# Mutations in a nanobody designed against a Microbacteriaceae YlxR domain-containing protein

Target sequence: MELHRPGVSSCRVVTIRTCLGCRARTEPAHLVRIAARDGQAVIDPDRRLPGRGAWVHPTQRCVERAMRALPRALRQRHLDASPIERWALDGLDPSPDRRNERHMDN

Starting nanobody (VHH) sequence: QVQLQESGGGLVQAGGSLRLSCAASGNTSSIVWMGWYRQAPGKEREFVAGIDVDGYTEYADSVKGRFTISRDNAKNTVYLQMNSLKPEDTAVYYCAVEDEDSARRLGGIDYWGQGTQVTVSS

Residues are numbered sequentially along each chain, not by an antibody scheme. The target site is rich in arginine: Arg17, Arg23 and Arg25 lie on strands, Arg61, Arg65, Arg68 and Arg72 in helices, and Arg52 and Arg75 in loops. In the starting nanobody, CDR1 and framework residues meet target Arg23 and Arg25, CDR2 reaches Arg23, Arg68 and Arg72, and CDR3 spans Arg17, Thr18, Arg23, Arg52 and Arg75.

All structures and binding effects described here are computed, not measured. Every mutation is in the nanobody, and each mutant is compared with the template, the best design up to that point.

## p.Trp33Phe

Against the target, p.Trp33Phe makes for a worse predicted binder. Trp33, in CDR1, packs against target Arg23, whereas the mutant cannot be placed on the target with confidence. A broad indole suits the flat guanidinium group of arginine, and the smaller phenyl ring may cover too little of it. The starting design remains the template.

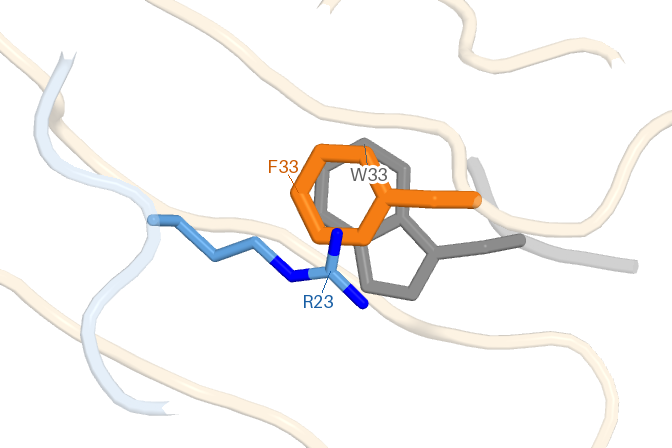
The p.Trp33Phe site with target Arg23, showing the old side chain in gray, the new one in orange and the target in blue. In every panel, a dashed line is a polar contact in that particular model; only those that persist from model to model count as bonds in the text.

## p.Asp52Thr and p.Glu100Arg

Applied to the template, p.Asp52Thr with p.Glu100Arg is predicted to disfavor binding. In the template, CDR2 Asp52 only grazes target Arg72, while CDR3 Glu100 packs against target Arg75 and hydrogen-bonds to it through the backbone. The mutant has no reliable pose. Adding positive charge near Arg75 is a plausible cause, but the two mutations are not separated, and neither is kept.

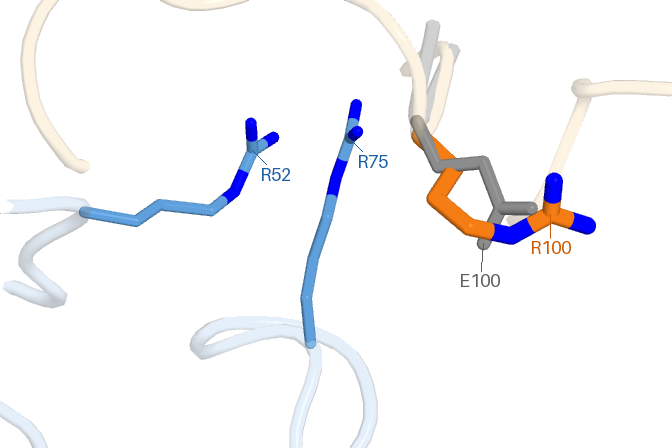
The p.Glu100Arg site with target Arg52 and Arg75, the mutant overlaid on the template's pose.

## p.Asp52Tyr and p.Leu106Gly

For p.Asp52Tyr with p.Leu106Gly, the predicted effect on target binding is highly favorable. Where Asp52 hardly reaches target Arg72, Tyr52 packs against it and hydrogen-bonds to target Arg23. In CDR3, Leu106 packs against target Arg17 and makes a backbone hydrogen bond to it; Gly106 instead pairs backbone to backbone with target Thr18.

Elsewhere, nanobody Val53 leaves target Arg72 and Tyr56 settles against it, while nanobody Tyr59 and Asp61 gain a backbone hydrogen bond and a salt bridge, respectively, to target Arg65. Both a ring bridging two arginines and a more pliable loop could help, so the credit cannot be divided. This double mutant becomes the template.

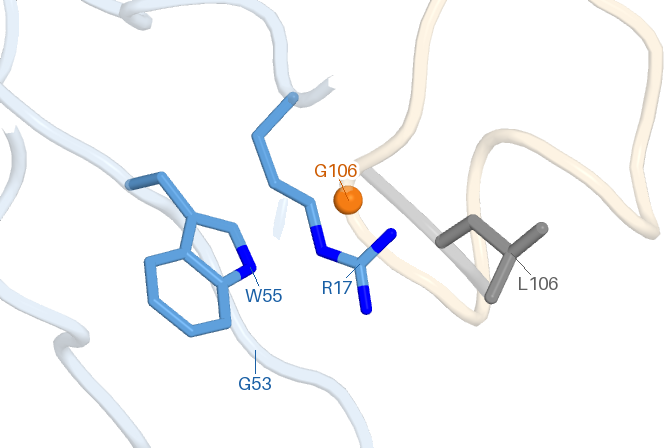
The p.Leu106Gly site with target Arg17, Gly53 and Trp55.

## p.Tyr56Glu

Of the template and the p.Tyr56Glu mutant, the better predicted binder is the template, by a wide margin. CDR2 Tyr56 packs against target Arg72. Glu56 preserves that contact and adds a salt bridge, but the backbone hydrogen bond from nanobody Tyr59 to target Arg65 disappears. Charge pairing apparently cannot replace the aromatic surface, perhaps because exposed charges are already well satisfied by water.

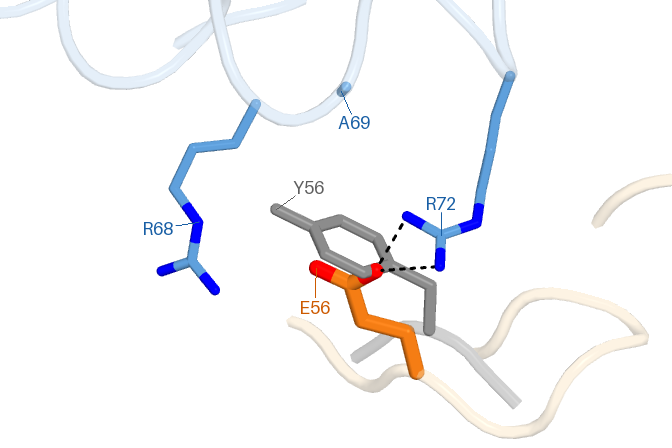
The p.Tyr56Glu site with target Arg68, Ala69 and Arg72.

## p.Trp33Glu

Built from the template, the p.Trp33Glu mutant is predicted to be a much weaker binder. The packing of Trp33 against target Arg23 is removed, and no dependable pose emerges. Although glutamate complements arginine in charge, nanobody Glu58 and Glu98 already pair with Arg23, so another acid may add little for the ring it replaces. The template stands.

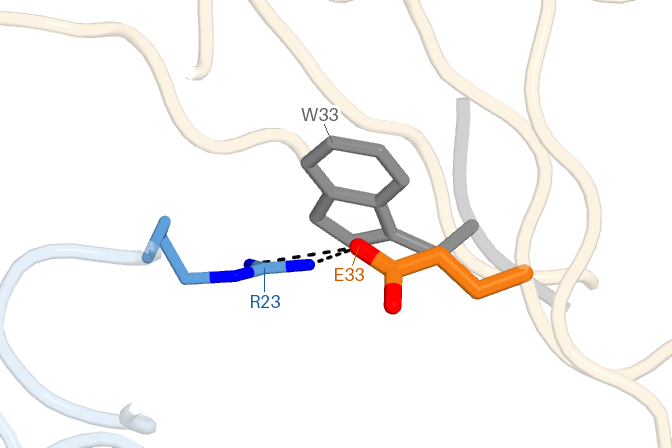
The p.Trp33Glu site with target Arg23.

## p.Asp54Phe and p.Tyr56Met

Introducing p.Asp54Phe with p.Tyr56Met greatly loosens the nanobody's predicted hold on the target. Both original CDR2 residues pack against target Arg72, and Asp54 also forms a salt bridge with it. The mutant yields no trustworthy pose. Losing the acid, losing the tyrosine ring, or both could be responsible, and the pair is discarded.

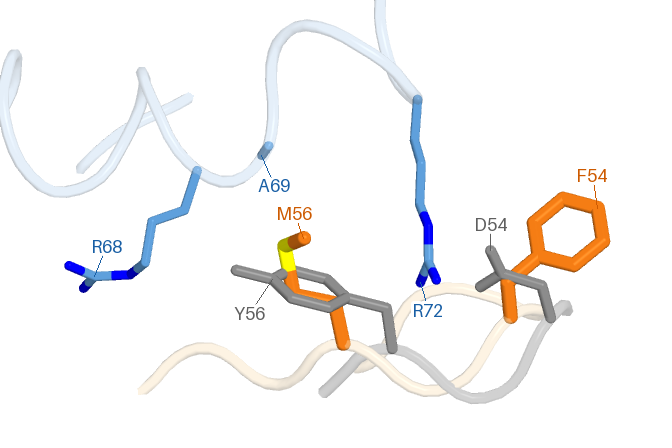
The p.Tyr56Met and p.Asp54Phe sites with target Arg68, Ala69 and Arg72.

## p.Arg105Gly

Against the target, p.Arg105Gly makes for a far better predicted binder. Arg105, in CDR3, makes a backbone hydrogen bond to target Arg17; Gly105 instead bonds to the backbone of target Gly53. Nanobody Arg104 takes over the bond to Arg17 and no longer sits near the like charge of target Arg52, which gains a salt bridge with nanobody Glu98. Nanobody Val32 also comes to rest against target Arg75. Removing a bulky cation probably lets the loop fit this basic surface more closely. Gly105 enters the template.

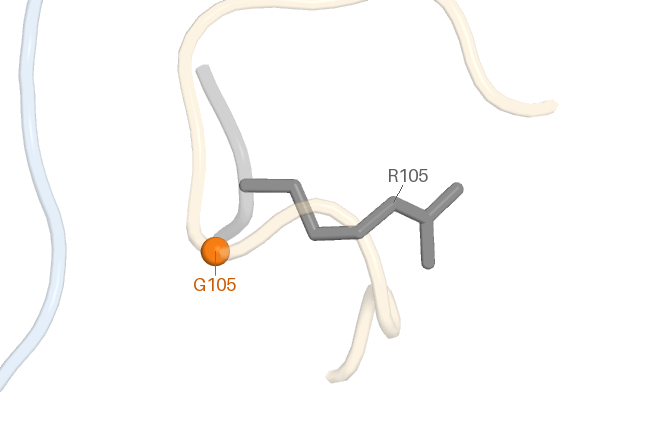
The p.Arg105Gly site, with no target residue near enough to be drawn.

## p.Gly107Arg

Applied to the template, p.Gly107Arg strongly disfavors binding in the prediction. CDR3 Gly107 pairs with the backbone of target Thr18, whereas Arg107 merely brushes target Ile16 and Arg17. The contacts of nanobody Val32, Glu98 and Arg104 gained with Gly105 are lost, although nanobody Glu100 picks up a salt bridge with target Arg52. A long, positive side chain seems to unseat the loop, and Gly107 is retained.

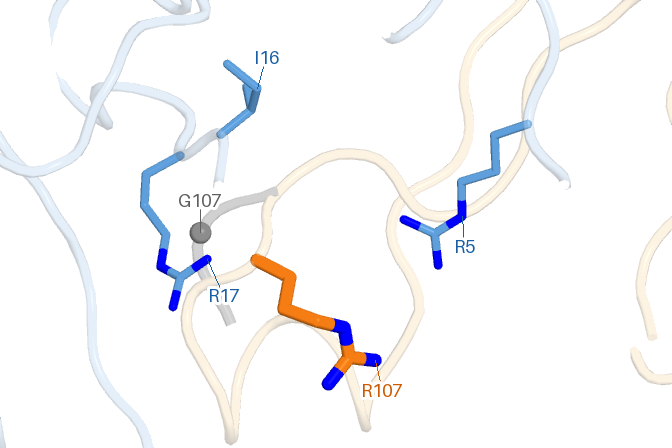
The p.Gly107Arg site with target Arg5, Ile16 and Arg17, the template overlaid on the mutant's pose.

## p.Tyr56Arg

For p.Tyr56Arg, the predicted effect on target binding is highly unfavorable. Tyr56 lies against target Arg72, and with arginine in its place the pose is uncertain. Repulsion may contribute, but glutamate also fares badly here, which points to loss of the ring as the shared cause. The template is unchanged.

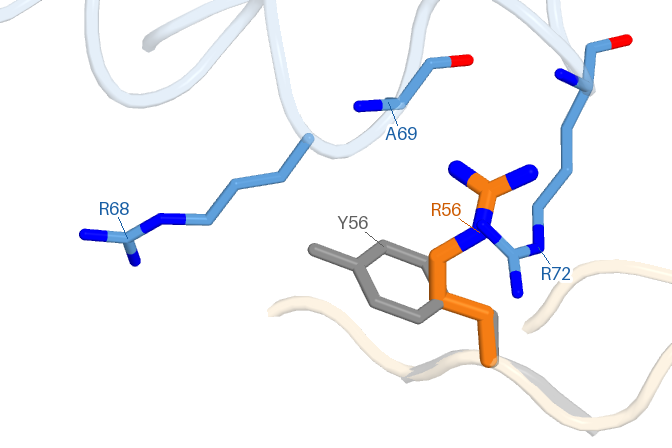
The p.Tyr56Arg site with target Arg68, Ala69 and Arg72, the mutant overlaid on the template's pose.

## p.Trp33Ser

Between the template and the p.Trp33Ser mutant, the template is by far the better predicted binder. Unlike Trp33, which rests on target Arg23, Ser33 makes no consistent contact. Nanobody Glu98 also loses its salt bridge with Arg23, and nanobody Asp54 its packing against target Arg72. The indole thus appears to support neighboring interactions as well as its own.

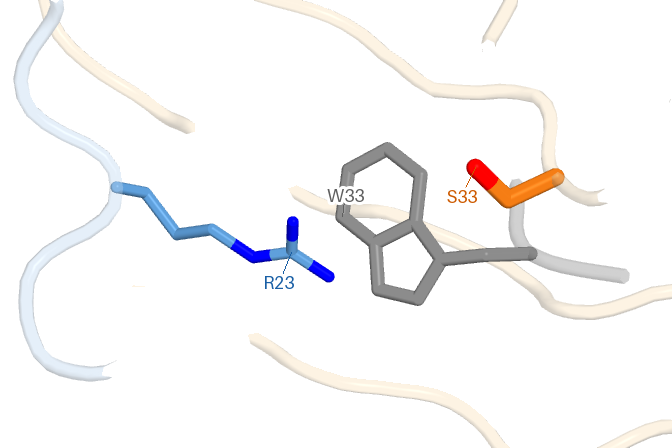
The p.Trp33Ser site with target Arg23.

## p.Gly108Ala

Built from the template, the p.Gly108Ala mutant is predicted to be the stronger binder. CDR3 Gly108 just reaches target Thr18, and Ala108 lightly touches target Ile16, Arg17 and Thr18. Such marginal contacts do not explain the gain, though a methyl group might steady a glycine-rich loop. Ala108 is carried forward.

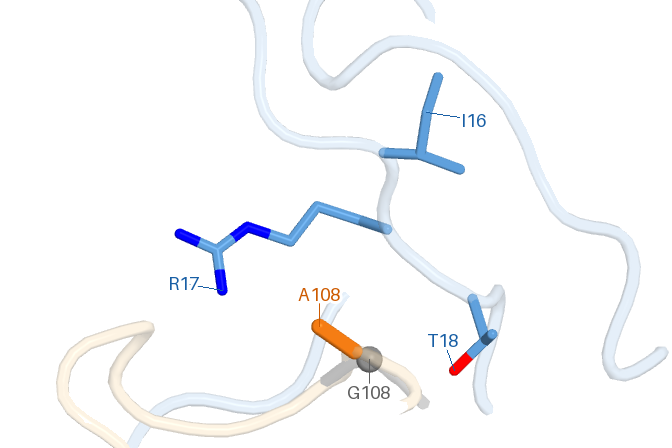
The p.Gly108Ala site with target Ile16, Arg17 and Thr18.

## p.Tyr52Met

The change p.Tyr52Met leaves the predicted hold on the target much looser. Tyr52 hydrogen-bonds to target Arg23 and packs against target Ala69 and Arg72; Met52 keeps only the Ala69 contact. Nanobody Asp54 and Tyr56 also stop packing against Arg72, and nanobody Val32 leaves target Arg75. Methionine offers bulk without a ring or hydroxyl, suggesting that these features help organize the CDR2 contacts. Tyr52 stays.

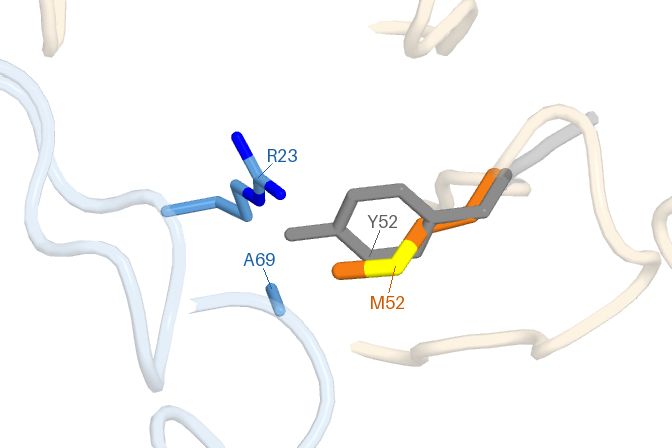
The p.Tyr52Met site with target Arg23 and Ala69, the template overlaid on the mutant's pose.

## p.Trp33Lys

Against the target, p.Trp33Lys makes for a far worse predicted binder. The indole that covers target Arg23 gives way to a flexible cation, and the mutant cannot be positioned reliably. Like charges may repel, but the losses with phenylalanine, glutamate and serine suggest that tryptophan's large, flat surface is what matters. The template keeps Trp33.

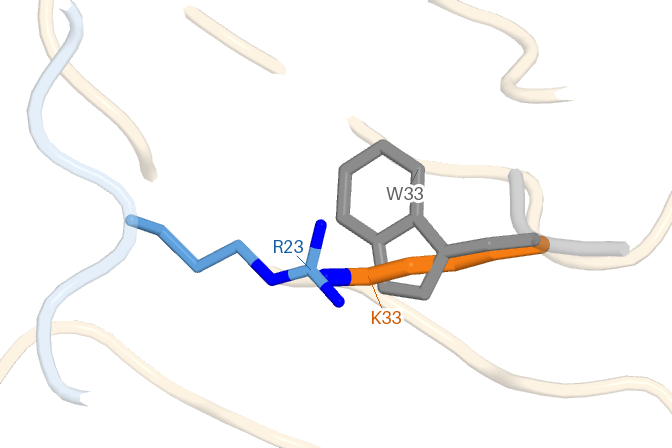
The p.Trp33Lys site with target Arg23, the mutant overlaid on the template's pose.

## p.Glu58Asp and p.Ala108Asn

Applied to the template, p.Glu58Asp with p.Ala108Asn is expected to disfavor binding. CDR2 Glu58 forms a salt bridge with target Arg23, whereas the shorter Asp58 only skims target Gly21. Asn108 replaces the light contacts of Ala108 with a hydrogen bond to the backbone of target Ile16. The lost salt bridge may outweigh the new bond, but neither mutation is tested alone, and neither is adopted.

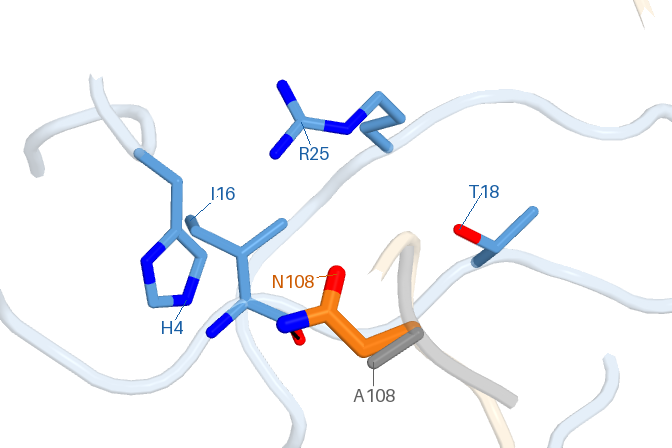
The p.Ala108Asn site with target His4, Ile16, Thr18 and Arg25, the template overlaid on the mutant's pose.

## p.Arg104Trp

For p.Arg104Trp, the predicted effect on target binding is unfavorable. CDR3 Arg104 packs against target Thr15 and makes a backbone hydrogen bond to target Arg17. Trp104 packs against both but lacks that bond, possibly because its rigid ring displaces the backbone. Trading a cation for an aromatic residue is therefore no general remedy on this surface, and Arg104 remains.

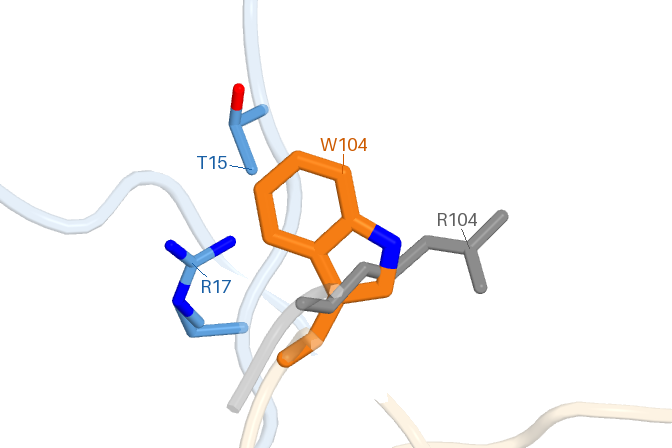
The p.Arg104Trp site with target Thr15 and Arg17.

## p.Tyr56Arg and p.Asp99Ser

Of the template and the mutant carrying p.Tyr56Arg and p.Asp99Ser, the template is much the better predicted binder. Arg56 gives up the tyrosine's packing against target Arg72 and barely meets target Arg68 and Ala69. In CDR3, Ser99 lacks the backbone hydrogen bond of Asp99 to target Arg52, only glancing off Arg52 and Arg75.

The pose shifts. Nanobody Glu100, Ser102 and Gly106 gain backbone hydrogen bonds to target Arg75, Arg52 and Gly53, respectively, while nanobody Val32, Tyr52 and Asp54 lose packing against target Arg75, Ala69 and Arg72. Since p.Tyr56Arg alone is damaging on an earlier template, it may suffice to explain the result; the effect of Ser99 is unresolved.

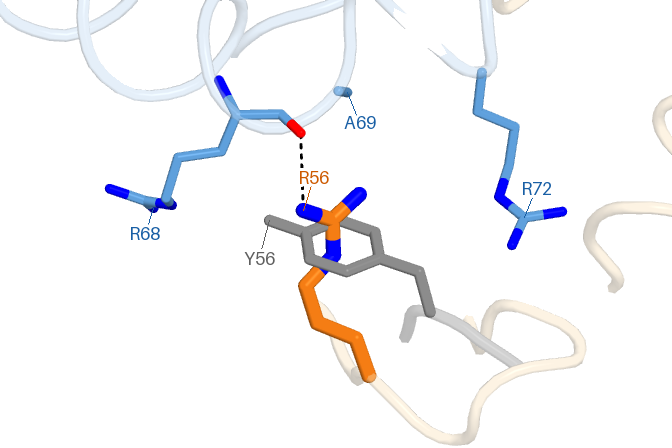
The p.Tyr56Arg site with target Arg68, Ala69 and Arg72.

## The best design

The best design carries p.Asp52Tyr, p.Arg105Gly, p.Leu106Gly and p.Gly108Ala. It is predicted to bind far better than the starting nanobody, and its interface is modelled with confidence.

Final sequence: QVQLQESGGGLVQAGGSLRLSCAASGNTSSIVWMGWYRQAPGKEREFVAGIYVDGYTEYADSVKGRFTISRDNAKNTVYLQMNSLKPEDTAVYYCAVEDEDSARGGGAIDYWGQGTQVTVSS

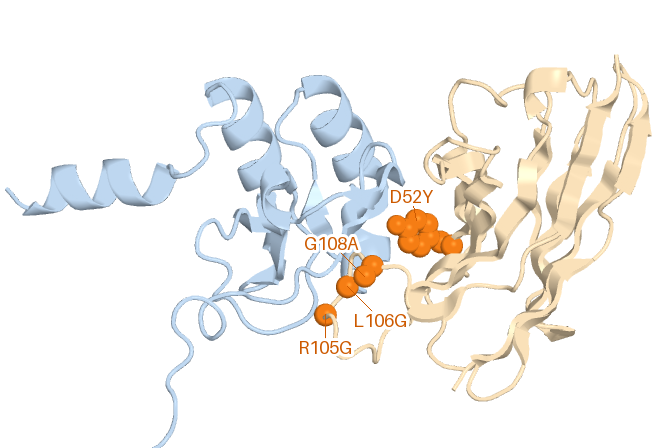
The whole final complex, with the target in pale blue, the nanobody in pale orange and side chains that differ from the start as orange spheres.

## What the target wants from a binder

The predictions favor aromatic side chains against the target's arginines, with acidic residues alongside. Target Arg23 is best served by nanobody Trp33, the hydrogen bond of Tyr52 and the salt bridges of Glu58 and Glu98. Target Arg72 takes the rings of nanobody Tyr52 and Tyr56 and the carboxylate of Asp54. Nanobody Asp61 pairs with target Arg61 and Arg65, Glu98 also with Arg52, and Glu100 with Arg75. Framework Tyr37, Phe47 and Trp112 contact target Arg23 or Arg25, although their importance is untested.

In CDR3, the predictions favor small residues: glycines at 105 to 107, whose backbone bonds to target Gly53, Arg17 and Thr18, followed by alanine at 108. They disfavor replacing the aromatics at 33, 52 or 56, even with an acid at 33 or 56, and placing arginine at 105 or 107. Arg104 is a cation worth keeping over tryptophan. More tentatively, because the evidence comes from double mutants, they favor leaving Asp54, Glu58 and Glu100 intact.